# Refining a nanobody against a Knr4/Smi1-like protein

The target is a Knr4/Smi1-like domain-containing protein from Bacillota, possibly a single domain of it. The site centers on a strand and its neighboring loops, which mix hydrophobic and acidic side chains. All structures and binding effects here were computed, not observed in experiments.

Target sequence: MYQQNQSIIYPLPTDTLLQEREVAWRVKLPDDYKGFIKKENGVIPSKRYFHFEHNEKVIDRFLSILAISGEKTEEDYDIGVVSTQLEGRIVFDEDNVGMQLIPIAALFGGDFVCLNYVKETENPSICIWYHEESYELEPAIEFLANNFTEFLAMLQD

Starting binder, a 125-residue nanobody: QVQLVESGGGLVQTGGSLRLSCAASGRTDDIAIMGWFRQAPGKEREFVSSIYLSEGNTFYANSVKGRFTISRDNAKNTVYLQMNSLKAEDTAVYYCAALSEEPLSPNFYRLKIYWGQGTQVTVSS

Computed backbone of the complex, before any changes:
Amino acid sequence: MYQQNQSIIYPLPTDTLLQEREVAWRVKLPDDYKGFIKKENGVIPSKRYFHFEHNEKVIDRFLSILAISGEKTEEDYDIGVVSTQLEGRIVFDEDNVGMQLIPIAALFGGDFVCLNYVKETENPSICIWYHEESYELEPAIEFLANNFTEFLAMLQD
Amino acid sequence: QVQLVESGGGLVQTGGSLRLSCAASGRTDDIAIMGWFRQAPGKEREFVSSIYLSEGNTFYANSVKGRFTISRDNAKNTVYLQMNSLKAEDTAVYYCAALSEEPLSPNFYRLKIYWGQGTQVTVSS
């Protein structure tokens, strides 16, 4: 829908910024996700619902990648800011080394859709991180899709 | 509870080889992945290699592809890292890691990582 483009958060991430985040997070961001975020940074999608198993989930919005240099309210949706706010329940160890879960979309109810790098650093799967079931240094996740393109294909009006 | 015991580190010259071992004990039935990370002085700990214990799929950091090989011996609950063509840049403390998956329902797990103590690998010219 045309009105959904109003939710995009500017400036759009550059290739340089994405490379900086790949270094900081020690992962390779998939090309399909990079293509998406460079055009639809932080978007509230028109297709917001997805169904799997016996549940319906609703996307609040996709999270953004911003160079944190200003005092913008849109920084509240930044992946780095959100990850810090989730603290020890989205990481596996106090030093946050390797095996990343990178939240990329907020769901209504407080859970997040994540790029799942638990098994490897270059080809993440997509999972849901559940806030109520996650403990300190013991994240709880459920498999959702094999890749980002597959996840986007699940979204419905 | 999972305990990881590493061995095989040491001093080796450039171009040489070492084989690291990591034996897991305790509640090993829930371990889905084992692997290796390393930390050089002044650097962040980084991924080296991993193996899925049930399927045997392997993964490698680009910096070690073609030189390092991870393998498993399920009868001994042990994984190995064969390191060939070693370079000065490979000097680091190597840590074994095991990821356990507590099942909550199918495809839904609470995850916990266990770390070994680390074993020093030093590559001299």

Numbering runs sequentially along each chain, without an antibody scheme. Initially, binder CDR3 residues N107, Y109 and L111 formed backbone hydrogen bonds with target F143, I141 and P139, respectively, while CDR1 and CDR2 touched target K119 and E120. Each step modified the parent, meaning the best design so far.

## 1. Y52F + Y109N

This variant was predicted to leave the binder far less able to bind the target. In the parent, CDR2 residue Y52 rested against target K119, and Y109 bonded to target I141 through its backbone. The variant had no reliable pose. Asparagine can make the same backbone bond but may favor an extended strand less than an aromatic residue does; the lost Y52 hydroxyl could also have mattered.

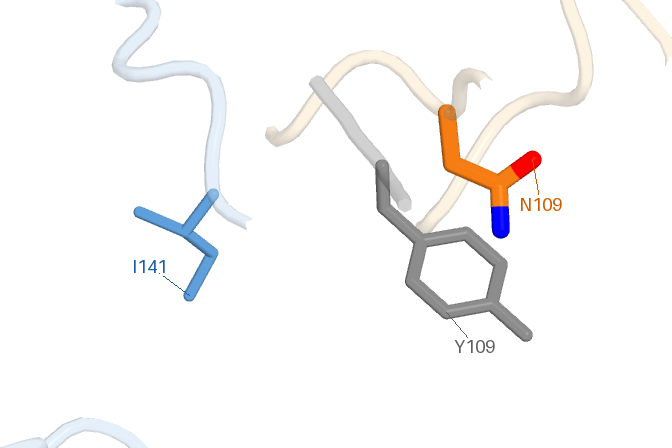
Y109N laid onto the parent's pose near target I141, with the old side chain gray, the new one orange and target residues blue. Throughout, dashed lines are the polar contacts of just the one model drawn; the discussion ignores those that don't recur across predictions.

## 2. F59I + R110K

Against the parent, F59I + R110K came out far weaker in predicted binding. F59 in CDR2 had touched target E120, while R110 in CDR3 lay against target Y135 and E138 and hydrogen-bonded to the E133 backbone. No dependable pose emerged. Lysine keeps the charge but lacks arginine's flat, multi-donor tip, a possible cause that cannot be separated from losing the F59 ring.

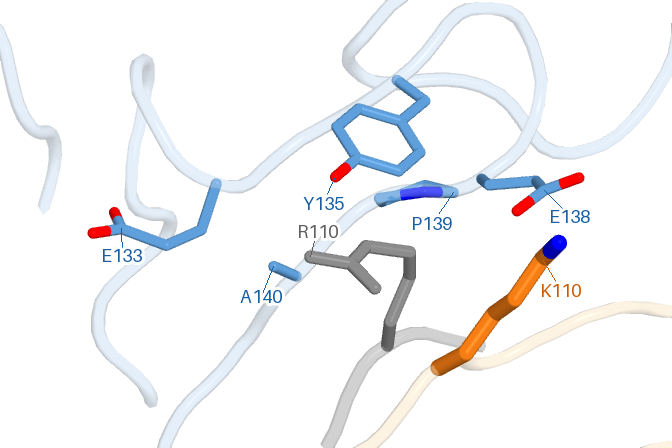
R110K laid onto the parent's pose, with target E133, Y135, E138, P139 and A140.

## 3. N107F

It seemed from the model that N107F bound far less strongly than the parent. Binder N107 had both touched target F143 and paired with its backbone. An aromatic partner for F143 sounds attractive, yet the variant could not be placed confidently. Perhaps the ring crowded this end of the backbone pairing.

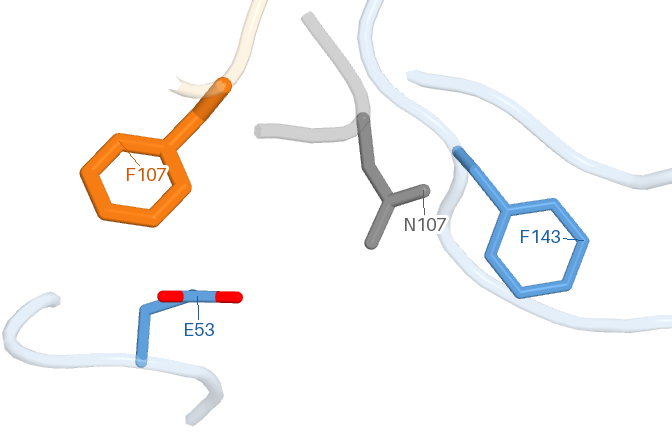
N107F laid onto the parent's pose, with target E53 and F143.

## 4. S50Y

S50Y was expected to be a far worse binder than the parent. The small CDR2 serine had only grazed target K119, and with tyrosine the pose became uncertain. The ring may have had no room, since a residue with little target contact can still sit in tight surroundings.

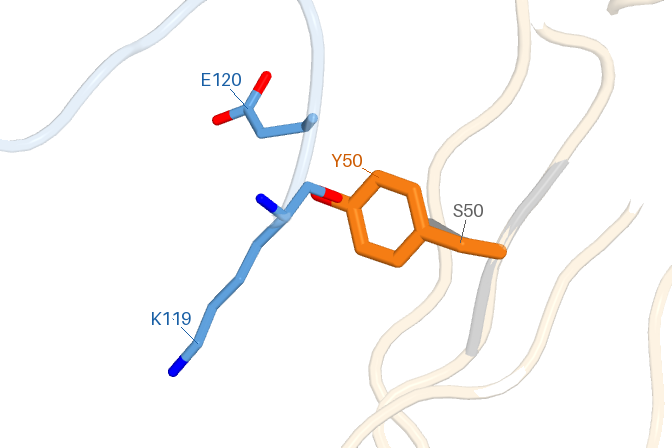
S50Y laid onto the parent's pose, with target K119 and E120.

## 5. S105R

S105R was predicted to leave the binder better able to bind, and it became the parent. CDR3 residue S105 had no consistent target contact, whereas arginine just reached target E133 and E142. The pose shifted: binder A32 met target V118, framework residue F47 met target N96 and V97, and binder F108 lost target I141. A positive charge suits this acidic patch, but such light contact suggests that the repositioning also contributed.

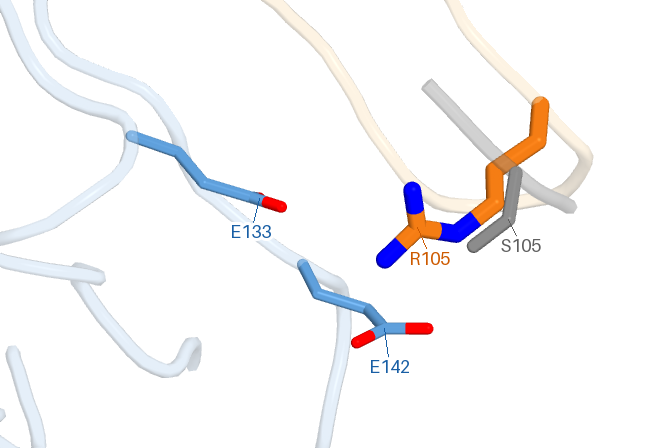
S105R beside target E133 and E142.

## 6. I113S

Next to the parent, I113S was far weaker by prediction. CDR3 residue I113 had leaned on target F92, and serine left no trustworthy pose. A small polar side chain probably could not cover that aromatic ring as isoleucine had.

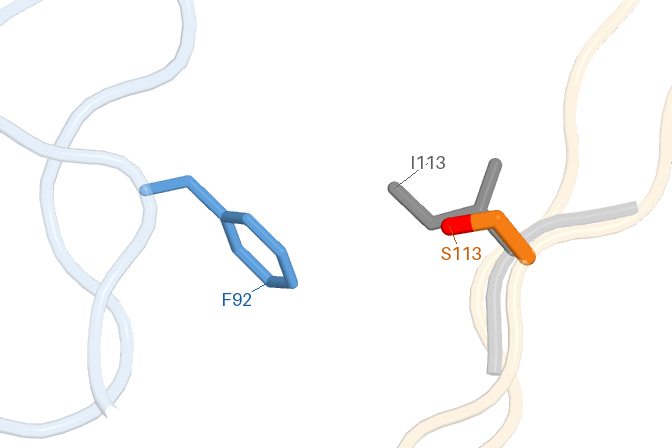
I113S laid onto the parent's pose near target F92.

## 7. E55K + F108A

This variant appeared in the model to bind less strongly than the parent. CDR2 residue E55 had sat against target E120, despite their like charges, and hydrogen-bonded to the T121 backbone; lysine held no lasting contact. In CDR3, F108 had spanned target Y130, E133, A140 and E142, but alanine kept only E142.

The pose shifted, giving binder R105 salt bridges to target E133 and E142 while the contacts of binder A32 and F47 were lost. Either replacement could have contributed, and the charge reversal produced no salt bridge to E120.

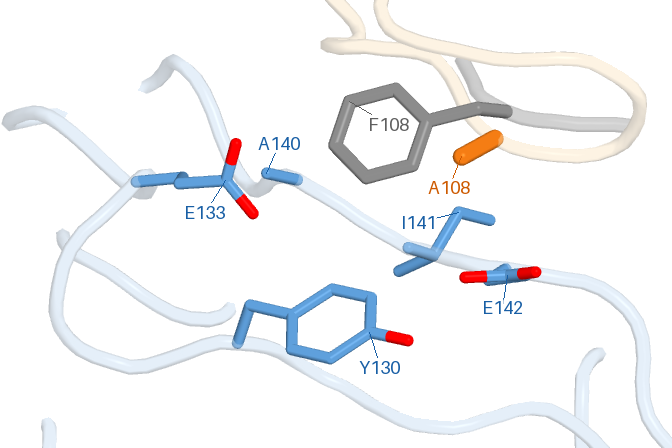
F108A with target Y130, E133, A140, I141 and E142.

## 8. S54R + F108A

This pair was predicted to make about as good a binder as the parent, which was kept. CDR2 residue S54 had brushed target K119, arginine found no stable partner, and A108 again touched only target E142. In the shifted pose, binder A32 and F47 lost their contacts, but binder I33 met target K119, L104 met target E133, and E44 formed a salt bridge with target R26. These gains may have compensated, so the F108 ring seemed dispensable in this setting.

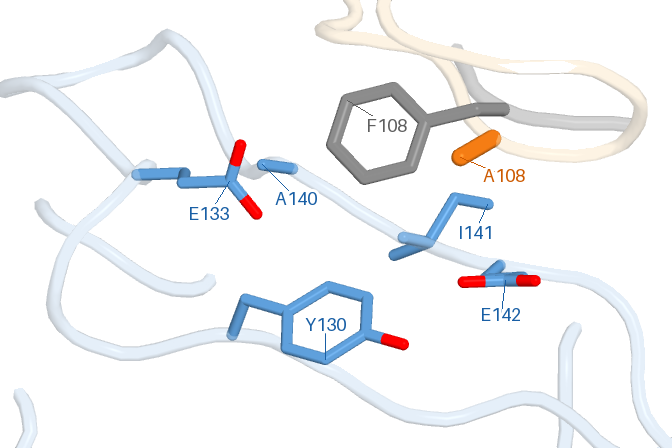
F108A and the surrounding target residues Y130, E133, A140, I141 and E142.

## 9. Y109F

Y109F was thought, from the computation, to leave the binder about as able to bind, and was not adopted. Both residues made the backbone hydrogen bond with target I141. The hydroxyl therefore seemed unnecessary when the ring remained.

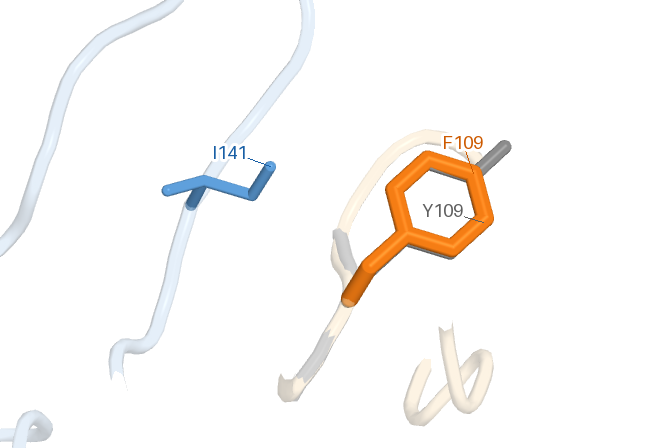
Y109F beside target I141.

## 10. A32Q + N107Y

Compared with the parent, predicted binding for A32Q + N107Y was far weaker. A32 in CDR1 had nestled against target V118, and N107 had paired with target F143. Both replacements added bulk, and no convincing pose resulted. This echoed N107F, although glutamine beside the nonpolar V118 may have done harm too.

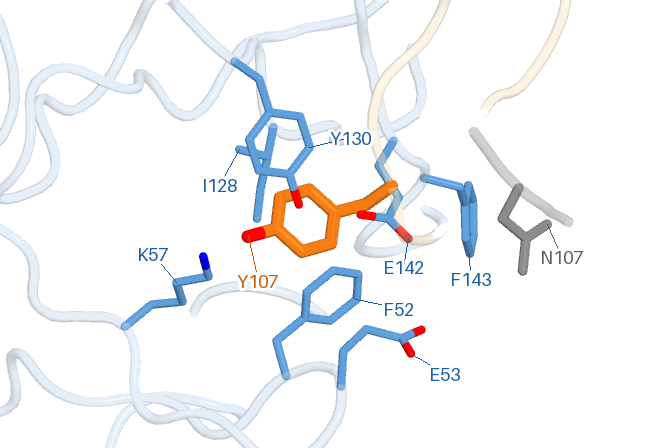
N107Y laid onto the parent's pose, with target F52, E53, K57, I128, Y130, E142 and F143.

## 11. L99F + F108L

In the model, this variant seemed to bind far less strongly than the parent, and in a different pose. CDR3 residue L99 had touched target Q100, whereas F99 met target E20 and V23. L108 lay on target V81, away from the patch F108 had covered. Since alanine at 108 had been tolerated once, the added bulk at 99 is a plausible suspect, but neither replacement was tested alone.

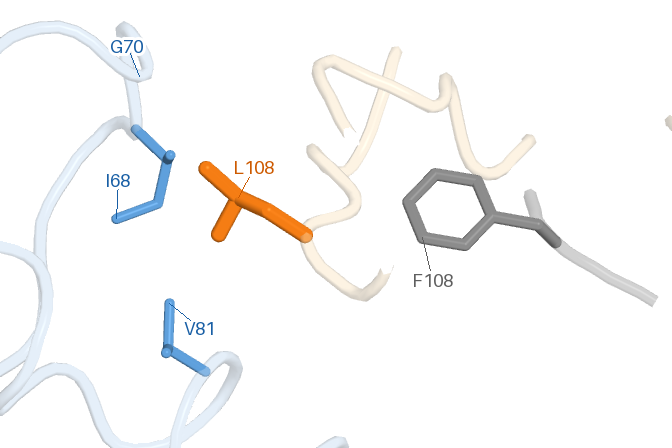
F108L with the old binder laid onto the new pose, near target I68, G70 and V81.

## 12. E101L

E101L was expected to be roughly as good a binder as the parent, which stayed in place. CDR3 residue E101 had touched target V118 and formed a salt bridge with K119; leucine packed against both. Nonpolar contact apparently made up for the lost charge pair.

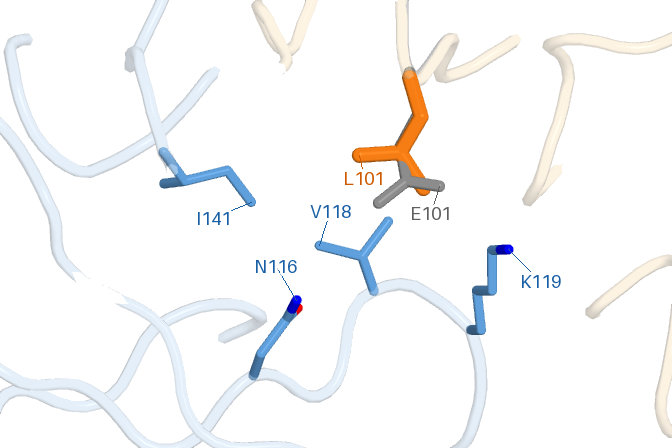
E101L with target N116, V118, K119 and I141.

## 13. F108H

F108H was predicted to leave binding ability about the same and was not carried forward. Histidine gave up target Y130, E133 and A140 but kept E142 and hydrogen-bonded to it, while binder R105 gained a salt bridge with target E133. Polar interactions seem to have offset the reduced packing.

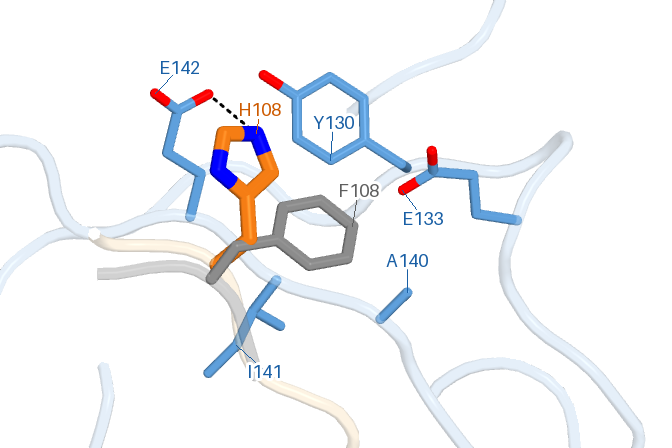
F108H with target Y130, E133, A140, I141 and E142.

## 14. L111K

Set against the parent, L111K was computed to bind far more weakly. Binder L111 had fitted among target L101, V118, P139 and I141 while bonding to the P139 backbone. Lysine gave no credible pose, probably because burying a charge in this hydrophobic pocket is costly.

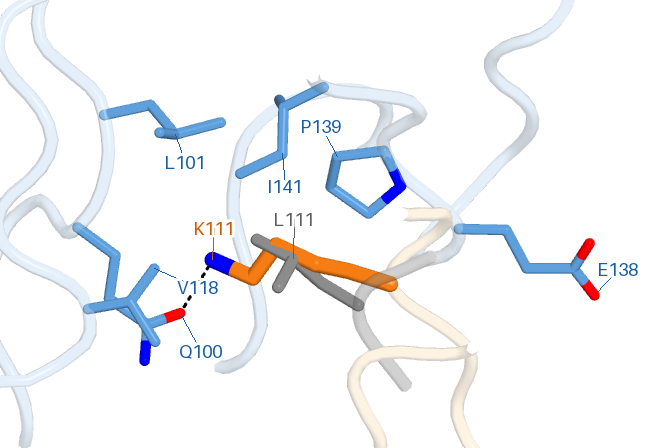
L111K laid onto the parent's pose, with target Q100, L101, V118, E138, P139 and I141.

## 15. E101M + N107G

This variant appeared, by prediction, to bind more strongly than the parent, and replaced it. Binder M101 kept the contact with target V118 but lost the K119 salt bridge. G107 stopped packing against target F143 yet preserved the backbone bond, and binder Y52 lost contact with target V118. Methionine may suit the nonpolar valine, and glycine may ease the backbone pairing. However, the contacts alone do not explain the gain, and neither replacement can take sole credit.

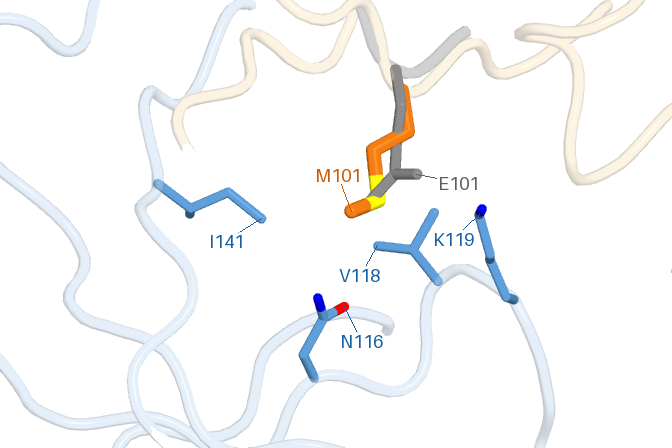
E101M with target N116, V118, K119 and I141.

## What the target wants from a binder

The best design carried E101M + S105R + N107G. It had a confidently modelled interface and was predicted to bind far better than the start.

Final sequence: QVQLVESGGGLVQTGGSLRLSCAASGRTDDIAIMGWFRQAPGKEREFVSSIYLSEGNTFYANSVKGRFTISRDNAKNTVYLQMNSLKAEDTAVYYCAALSMEPLRPGFYRLKIYWGQGTQVTVSS

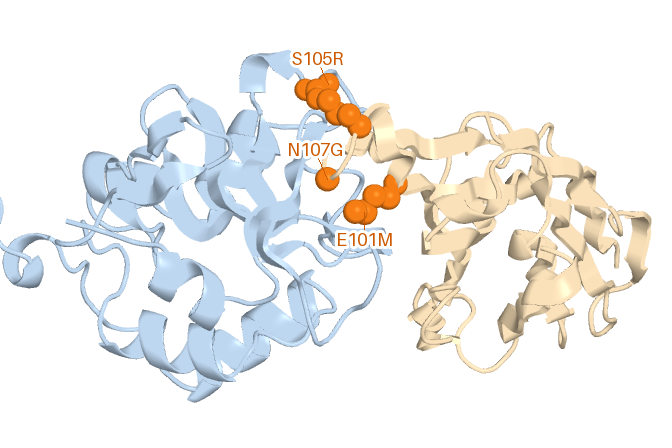
The final complex, with the target pale blue, the binder pale orange and side chains that differ from the start as orange spheres.

The predictions favor a CDR3 whose positions 107, 109 and 111 pair with the backbone of target F143, I141 and P139. They favor a small residue at 107, tyrosine or phenylalanine at 109, and hydrophobic side chains at 111 and 113 to fill the pocket by target V118 and cover F92. Arginine at 105 was beneficial, although it held no firm contact in the final model. Arginine at 110, against the target's E133–E138 stretch, is worth keeping on less direct evidence.

Binder position 101 accepted glutamate, leucine or methionine, and 108 accepted histidine or, in one setting, alanine. The predictions argue against large aromatics at 50 or 107, a charge at 111 and a small polar residue at 113. Added bulk at 32 or 99 and charge reversal at 55 also deserve caution, though each was tested only alongside another replacement.